Client: The target is an SNF2 N-terminal domain-containing protein from Viridiplantae, possibly one domain of it.
Target sequence: MGLGKTLQTISLVGYLHEFRGIKGPHMVVAPKSTLKNWMNDIQHFCPILRAVKFLGNPEERKYIREELLVVGKFDVCVTSFEMAIK
Starting antibody Fv, heavy chain (HC) then light chain (LC), each numbered sequentially: VH: QVQLVQSGAEVKKPGSSVKVSCKASGYSSSNLDINWVRQAPGQGLEWIGQIDAEDGEINYNAKFQGRVTITVDKSTTTAYMELSSLRSEDTAVYFCAGTSTQVTYPGEVYWGQGTTVTVSS VL: DIQMTQSPSSLSASVGDRVTITCKASQDIRKFLAWYQQKPGKAPKFLIYYATFKEWGVPDRFSGSGSGTDFTLTISSLQPEDFATYFCQQHYDDSWTFGQGTKLEIK

Predicted starting complex, target first:
């Protein structure tokens, strides 16, 4: 099976989640332009992983922190390098 | 919280067109894929199509292909669904439904209040 | 086109009863199935996604199960506010298909 780097990462995180009990939360840091593709690939190839895209203006980031990045409600946070320092 | 507010009820004659609007407001309102669903009186739910919030890609239910146009105005965060060549069986409540692009699960699903469209001679 | 068939089409039950509603897909949709509740004159309310996961704020008495072609929504102890119509919905192939609905009425 030939996999890209995205699929290799998704496979590893899914494996840790399902077979080793390491449920995260995990963070994926990638270029801003690739975040949509990361979300789509997770949904398509490992839908058991609940991913949250952390990207937006200060108000949107506040909402994501308070309502979406809740312990037990997500498995993976997908974000850009700029947003990761938050 | 995100709210979806739809345009008011419409009464139309057969053969005409109707355009329903769905304005999104609140946090993350620009990060919603918008789906259109209708429900005829006493009937179930029927999916019409979706527009992707980020790239504008549209998927239509084949049943409506050629009669429906879905668009979005990003500056006003308003989606539109236009159905042409109306028939009496198009009488229904039309809903917009927003699904968050910020998550891979549908935990952020928001529904408009519905727009009643009546097609009668 | 994927067809979704619900059963029963209607059901009468009393407060406190255990209720089971089933949904059958015309092909394998893995677990890409959702359940909705709809009250008269209202938009549908999202309950269950990915066949088994409850939406935030949905009471513990609601549960979903199944995969492949056969799916079940269970309400373990029916409450007065649960009388509504319930729909399943597939989202396996970039489209949505709903079951015809199950009307749950008070006895």
């Amino acid at each position: 099976m030939g996999l890209g780097k995205t699929l290799q990462t998704i496979s590893l995180v899914g494996y840790l989640h399902e077979f080793r009990g390491i449920k995260g939360p995990h963070m994926v840091v990638a270029p801003k332009s690739t975040l949509k593709n990361w979300m789509n690939d997770i949904q398509h190839f490992c839908p058991i992983l609940r991913a949250v895209k952390f990207l937006g203006n200060p108000e949107e980031r506040k909402y994501i922190r308070e309502e979406l990045l809740v312990v037990g409600k997500f498995d993976v946070c997908v974000t850009s390098f700029e947003m990761a320092i938050k | 919280q995100v709210q979806l507010v739809q345009s008011g009820a419409e009464v139309k004659k057969p053969g005409s067109s109707v355009k329903v609007s769905c304005k999104a407001s609140g946090y993350s309102s620009s990060n919603l894929d918008i789906n259109w669903v209708r429900q005829a009186p006493g009937q179930g739910l029927e999916w019409i199509g979706q527009i992707d919030a980020e790239d504008g890609e549209i998927n239509y239910n084949a049943k409506f292909q050629g009669r429906v146009t879905i668009t979005v105005d990003k500056s006003t965060t308003t989606a539109y669904m236009e159905l042409s060549s109306l028939r009496s069986e198009d009488t229904a409540v039309y809903f917009c439904a927003g699904t968050s692009t910020q998550v891979t699960y549908p935990g952020e699903v928001y529904w408009g209040q519905g727009t009643t469209v009546t097609v009668s001679s | 086109d994927i067809q979704m068939t619900q059963s029963p089409s209607s059901l009468s039950a009393s407060v406190g009863d255990r209720v089971t509603i089933t949904c059958k897909a015309s092909q394998d949709i893995r677990k890409f199935l959702a359940w909705y509740q709809q009250k008269p004159g209202k938009a549908p309310k999202f309950l269950i996604y990915y066949a088994t996961f409850k939406e935030w704020g949905v009471p513990d008495r609601f549960s979903g199960s199944g995969s492949g072609t056969d799916f079940t929504l269970t309400i373990s102890s029916l409450q007065p506010e649960d009388f509504a119509t319930y729909f399943c919905q597939q989202h396996y192939d970039d489209s949505w298909t709903f079951g015809q609905g199950t009307k749950l009425e008070i006895k």
Treat every structure and every binding effect here as a structure-prediction model's reasonable guess, not a measurement. First candidate: HC T101Y, in CDR3. The model gives no dependable placement for the parent on the target, so T101's contacts are unknown. What is the predicted impact on binding strength?

Consultant: Predicted binding strength decreases, so the parent keeps T101. Y101 has no trustworthy placement either. Tyrosine is much bulkier than threonine, but no contacts are available to explain the result.

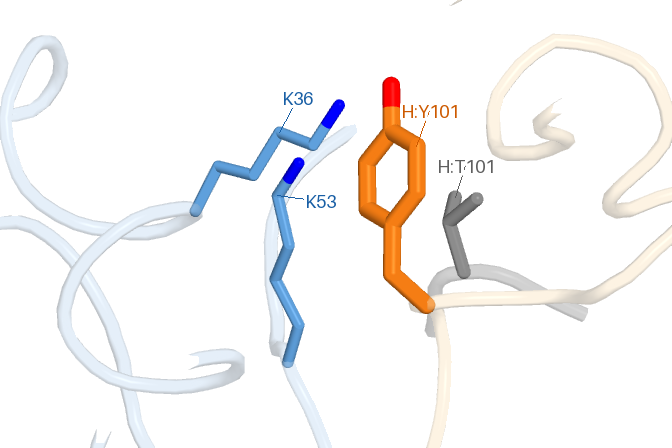
HC T101Y, with the old side chain in gray, the new one in orange and target residues K36 and K53 in blue. Here and below, any dashes link polar atoms that lie close in one sampled model; the discussion ignores those that don't recur across predictions.

Client: Next is HC Y105G, also in CDR3, again with no reliable contacts for the old residue. Is this candidate predicted to bind the target less well than the parent?

Consultant: Yes, weaker binding is predicted, and Y105 stays. The placement remains unreliable with G105. Glycine removes the whole aromatic side chain, which may be the cost, though no contact confirms it.

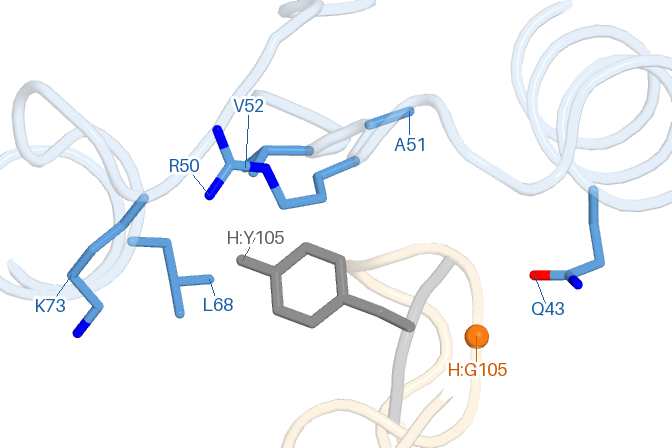
HC Y105G, with target residues Q43, R50, A51, V52, L68 and K73.

Client: Now two mutations together: HC S28I in CDR1 and HC Q102L in CDR3. Neither old residue has a contact one can trust. Is the binder predicted to become less sticky toward the target?

Consultant: No, it is predicted to become stickier, and both mutations enter the parent. The model now places I28 against the target's Y63, and L102 against I64 and L68, with a backbone-to-backbone hydrogen bond between L102 and K53. Swapping two polar side chains for greasy ones probably suits this nonpolar patch, but the pair was only tried together, so neither gets sole credit.

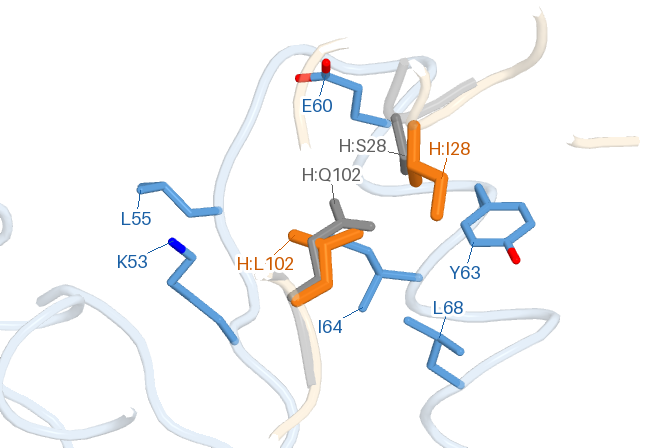
HC Q102L and HC S28I, with target residues K53, L55, E60, Y63, I64 and L68.

Client: On the light chain, take F32Y in CDR1. F32 makes only light contact with the target's Q43 and P47. What is the predicted impact on binding strength?

Consultant: Predicted binding strength decreases, and F32 stays. Y32 touches Q43 and H44 just as lightly, and the contact with P47 is gone. The added hydroxyl makes the ring more polar, which may suit the spot beside that proline less well.

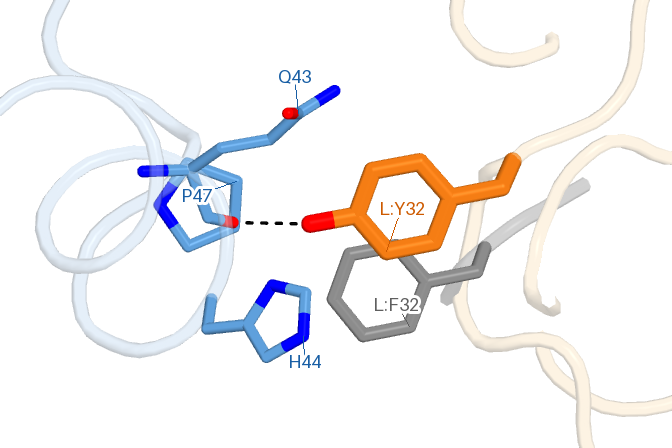
LC F32Y, with target residues Q43, H44 and P47.

Client: Back to HC CDR1, with Y27I. In the parent, Y27 lies against the target's E59 and Y63. Is weaker binding than the parent's predicted here?

Consultant: No, better binding is predicted, and I27 joins the parent. It rests on Y63 alone, without the E59 contact. A compact aliphatic side chain may fit beside Y63 better than a second tyrosine, but the contacts themselves don't show why fewer partners should help.

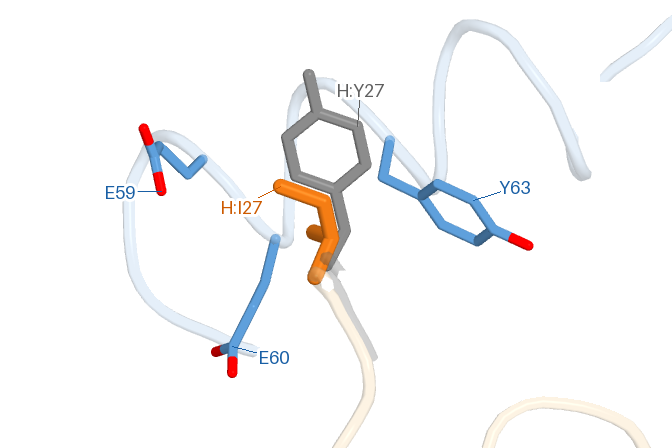
HC Y27I, with target residues E59, E60 and Y63.

Client: Suppose I27 is trimmed to valine and L102 enlarged to phenylalanine: HC I27V with HC L102F. I27 sits on Y63; L102 covers Y63, I64 and L68 and shares the backbone hydrogen bond with K53. Is the binder predicted to be less sticky?

Consultant: No, about equally sticky by prediction, so the parent keeps I27 and L102. V27 meets E59 and Y63. F102 keeps the K53 bond and lies on E60, I64 and L68. Elsewhere, HC E54 gains a salt bridge with K36 and LC Y50 reaches I48, while HC S30 loses a hydrogen bond to E60 and HC T104 loses I42. All four side chains at these two positions are nonpolar, which may be why little changes overall.

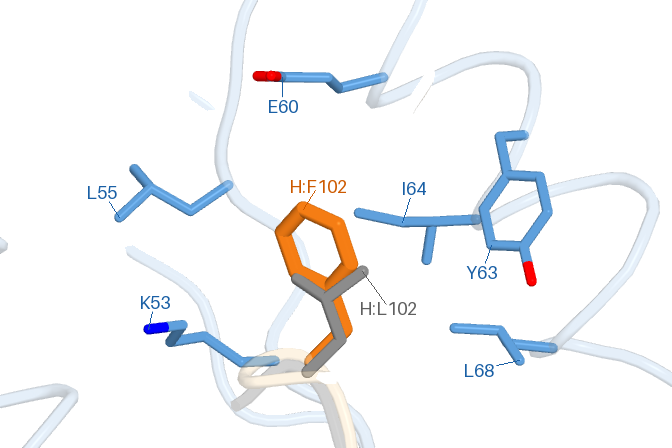
HC L102F, with target residues K53, L55, E60, Y63, I64 and L68.

Client: Another pair: HC D33Y in CDR1 and LC F53V in CDR2. Neither old residue has a steady contact with the target. What is the predicted impact on binding strength?

Consultant: Predicted binding strength increases, and both mutations are carried forward. Y33 lightly touches the target's K36 and N40; V53 still has no steady contact. Tyrosine's larger reach is a plausible source of the gain, but the pair was not separated, so the credit stays open.

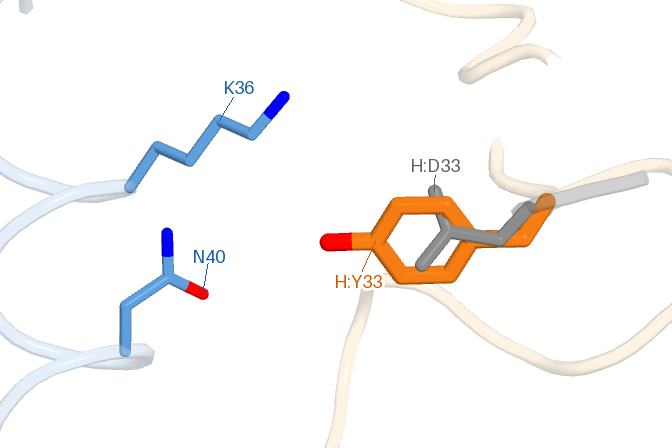
HC D33Y, with target residues K36 and N40.

Client: Consider HC T104I in CDR3. T104 packs among M39, I42, Q43 and A51. Its side chain hydrogen-bonds to the backbone of L49 and A51, and its own backbone bonds to Q43 and to the backbone of A51. Is weaker binding than the parent's predicted here?

Consultant: Yes, weaker binding is predicted, and T104 stays. I104 keeps the same packing and the backbone pairing with A51, but the other hydrogen bonds disappear. Isoleucine has no hydroxyl, so it cannot replace the bonds threonine's side chain made; that is the likely reason.

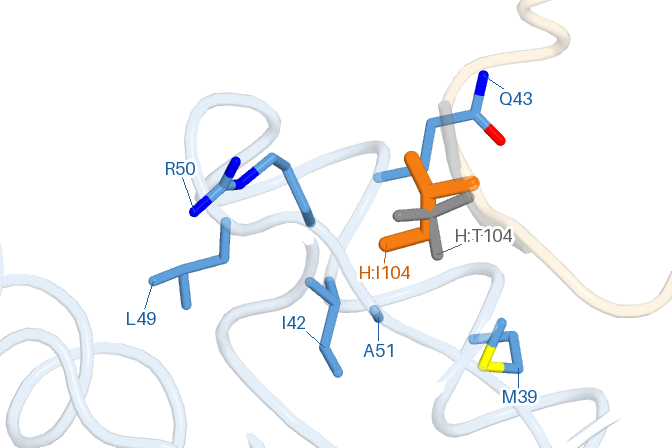
HC T104I, with target residues M39, I42, Q43, L49, R50 and A51.

Client: What about LC T52S in CDR2? T52 has no steady contact with the target. Is the binder predicted to become less sticky?

Consultant: No, equally sticky by prediction, and T52 stays. S52 has no steady contact either. A small polar residue replaces another away from the interface, so little change is unsurprising.

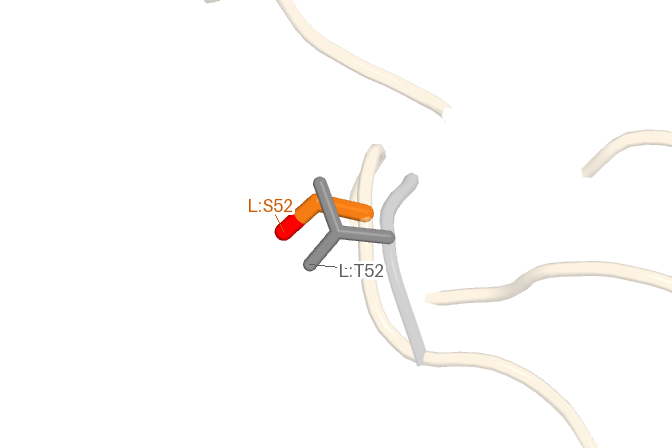
LC T52S, with no target residue close enough to be drawn.

Client: Also in LC CDR2, Y50R. Y50 lies against the target's P47. What is the predicted impact on binding strength?

Consultant: Predicted binding strength is essentially unaffected, and the parent keeps Y50. R50 on the light chain only grazes P47. The ring's contact with that proline probably contributes little.

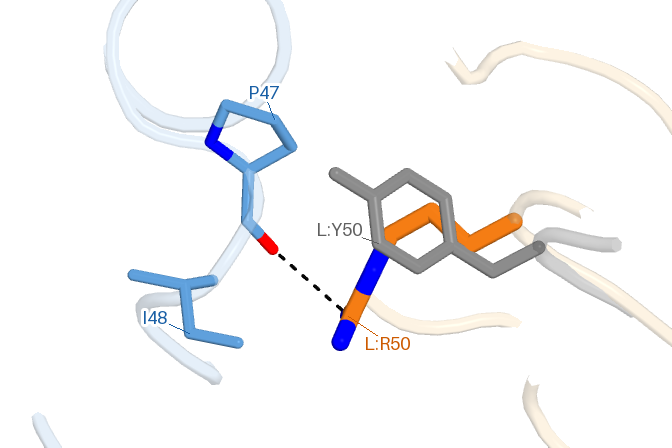
LC Y50R, with target residues P47 and I48.

Client: Two neighbours in HC CDR1 change together: S30I and N31F. Each old residue makes only slight contact with the target's E60. Is weaker binding than the parent's predicted for this pair?

Consultant: No, comparable binding is predicted, and S30 and N31 stay. I30 still grazes E60, F31 covers L55 and E60, and HC I27 also gains contact with E60. The extra nonpolar surface partly faces an acidic residue, which may be why it brings no predicted gain.

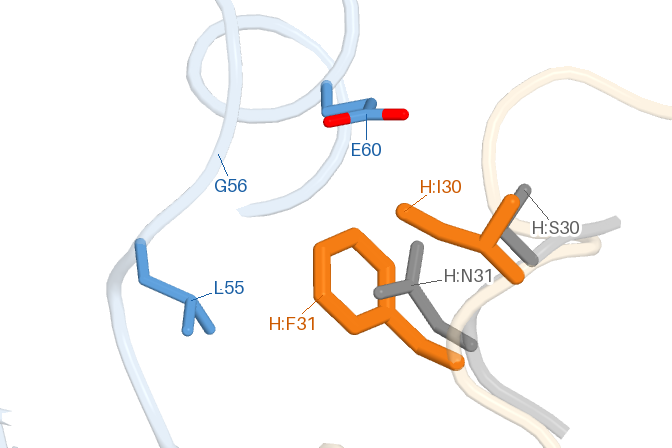
HC N31F and HC S30I, with target residues L55, G56 and E60.

Client: In HC CDR3, V103F comes with Y105L. V103 rests on the target's L68, and Y105 on its R50. Is the binder predicted to be less sticky?

Consultant: Yes, less sticky by prediction, so V103 and Y105 stay. F103 shifts to A51 and V52 and leaves L68, L105 still lies on R50, and LC F32 gains contact with H44. The larger ring at 103 may be too big to keep valine's place, though the loss can't be assigned to either mutation alone.

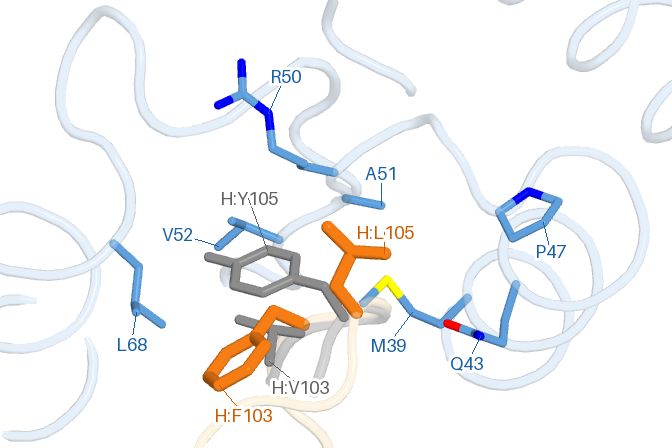
HC V103F and HC Y105L, with target residues M39, Q43, P47, R50, A51, V52 and L68.

Client: L102F returns, this time with HC Y33L. Y33 lightly touches K36 and N40; L102 covers I64 and L68 and keeps its backbone bond with K53. What is the predicted impact on binding strength?

Consultant: Predicted binding strength decreases, and the parent keeps Y33 and L102. L33 has no steady contact. F102 keeps the K53 bond and meets E60 and I64, but not L68. HC N31 gains a hydrogen bond to E60, the HC Y105 side chain gains one to the backbone of K73, and LC F32 reaches H44. Losing Y33's aromatic, polar side chain may matter, but the two changes are not separated.

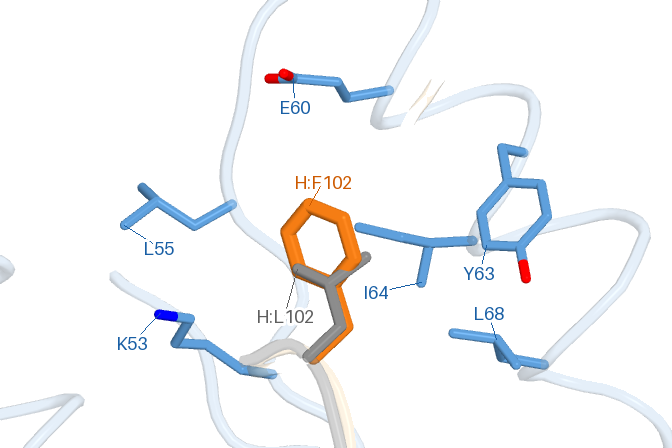
HC L102F, with target residues K53, L55, E60, Y63, I64 and L68.

Client: Next, HC I28S with HC L102I. I28 sits on Y63, and L102 is as just described for the parent. Is weaker binding than the parent's predicted here?

Consultant: Yes, far weaker binding is predicted, and I28 and L102 stay. S28 hydrogen-bonds to E60 through both side chain and backbone, but leaves Y63. I102 keeps the K53 bond and I64, without L68. HC N31 gains hydrogen bonds to K53 and the backbone of L55, and HC T101 gains one to K53. Lost are I27 on Y63, V103 on L68 and the salt bridge between HC E54 and K53. The new polar contacts probably don't repay the lost nonpolar ones and the salt bridge, though the mutations share the blame.

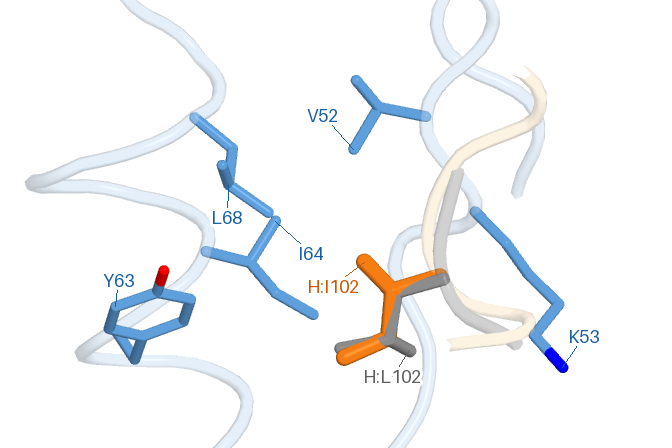
HC L102I, with target residues V52, K53, Y63, I64 and L68.

Client: And HC T104K? T104 still has the packing and hydrogen bonds described earlier. Is the binder predicted to become less sticky?

Consultant: Yes, less sticky by prediction, and T104 stays. K104 touches M39 and Q43 and hydrogen-bonds to N40, but loses I42, A51 and all the earlier hydrogen bonds. A long, charged side chain probably fits poorly where a small one sat.

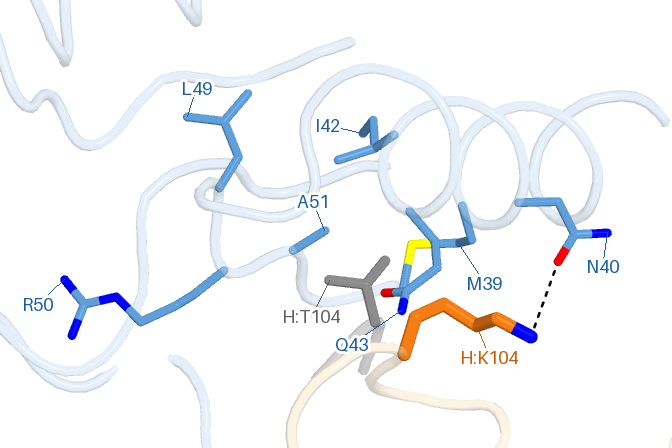
HC T104K, with target residues M39, N40, I42, Q43, L49, R50 and A51.

Client: Which design does that leave as the best?

Consultant: The parent carrying HC S28I, Q102L, Y27I and D33Y, plus LC F53V. It is predicted to bind far better than the starting design, with moderate confidence in its modelled interface.
Final sequence: VH: QVQLVQSGAEVKKPGSSVKVSCKASGIISSNLYINWVRQAPGQGLEWIGQIDAEDGEINYNAKFQGRVTITVDKSTTTAYMELSSLRSEDTAVYFCAGTSTLVTYPGEVYWGQGTTVTVSS VL: DIQMTQSPSSLSASVGDRVTITCKASQDIRKFLAWYQQKPGKAPKFLIYYATVKEWGVPDRFSGSGSGTDFTLTISSLQPEDFATYFCQQHYDDSWTFGQGTKLEIK

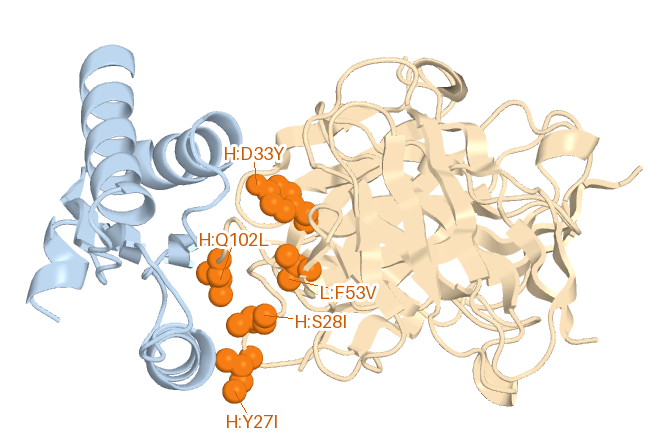
The whole final complex, target in pale blue and binder in pale orange, with the side chains that differ from the start as orange spheres.

Client: So what does this target want from a binder?

Consultant: The predictions favor a nonpolar patch on the heavy chain. Positions 27 and 28 face the target's Y63, and 102 and 103 face I64 and L68. Isoleucine at 27 is favored over tyrosine, with valine perhaps equivalent. At 28 and 102, isoleucine and leucine are favored over the original serine and glutamine, but only as a pair. Phenylalanine at 102 brings no predicted gain, and valine at 103 looks safer than phenylalanine, with the doubt that shared changes leave.

HC 104 wants a small side chain that can hydrogen-bond: threonine is favored over both isoleucine, which lacks the hydroxyl, and lysine, which is long and charged. Tyrosine is favored at HC 105, next to the target's R50, and tentatively at HC 33, near K36 and N40. Phenylalanine is favored over tyrosine at LC 32.

The target's K36 and K53 want acidic partners. HC D52, D55 and E57 are modelled in salt bridges with K36, and E54 with K53; no candidate changed these four, so keeping them is a sensible inference rather than a tested lesson. LC 50 and 52 look tolerant of the changes tried, as do HC 30 and 31 as a pair.

What to avoid, on these predictions: giving up the nonpolar cover over Y63, I64 and L68 for polar contacts, disturbing T104, and putting tyrosine at HC 101.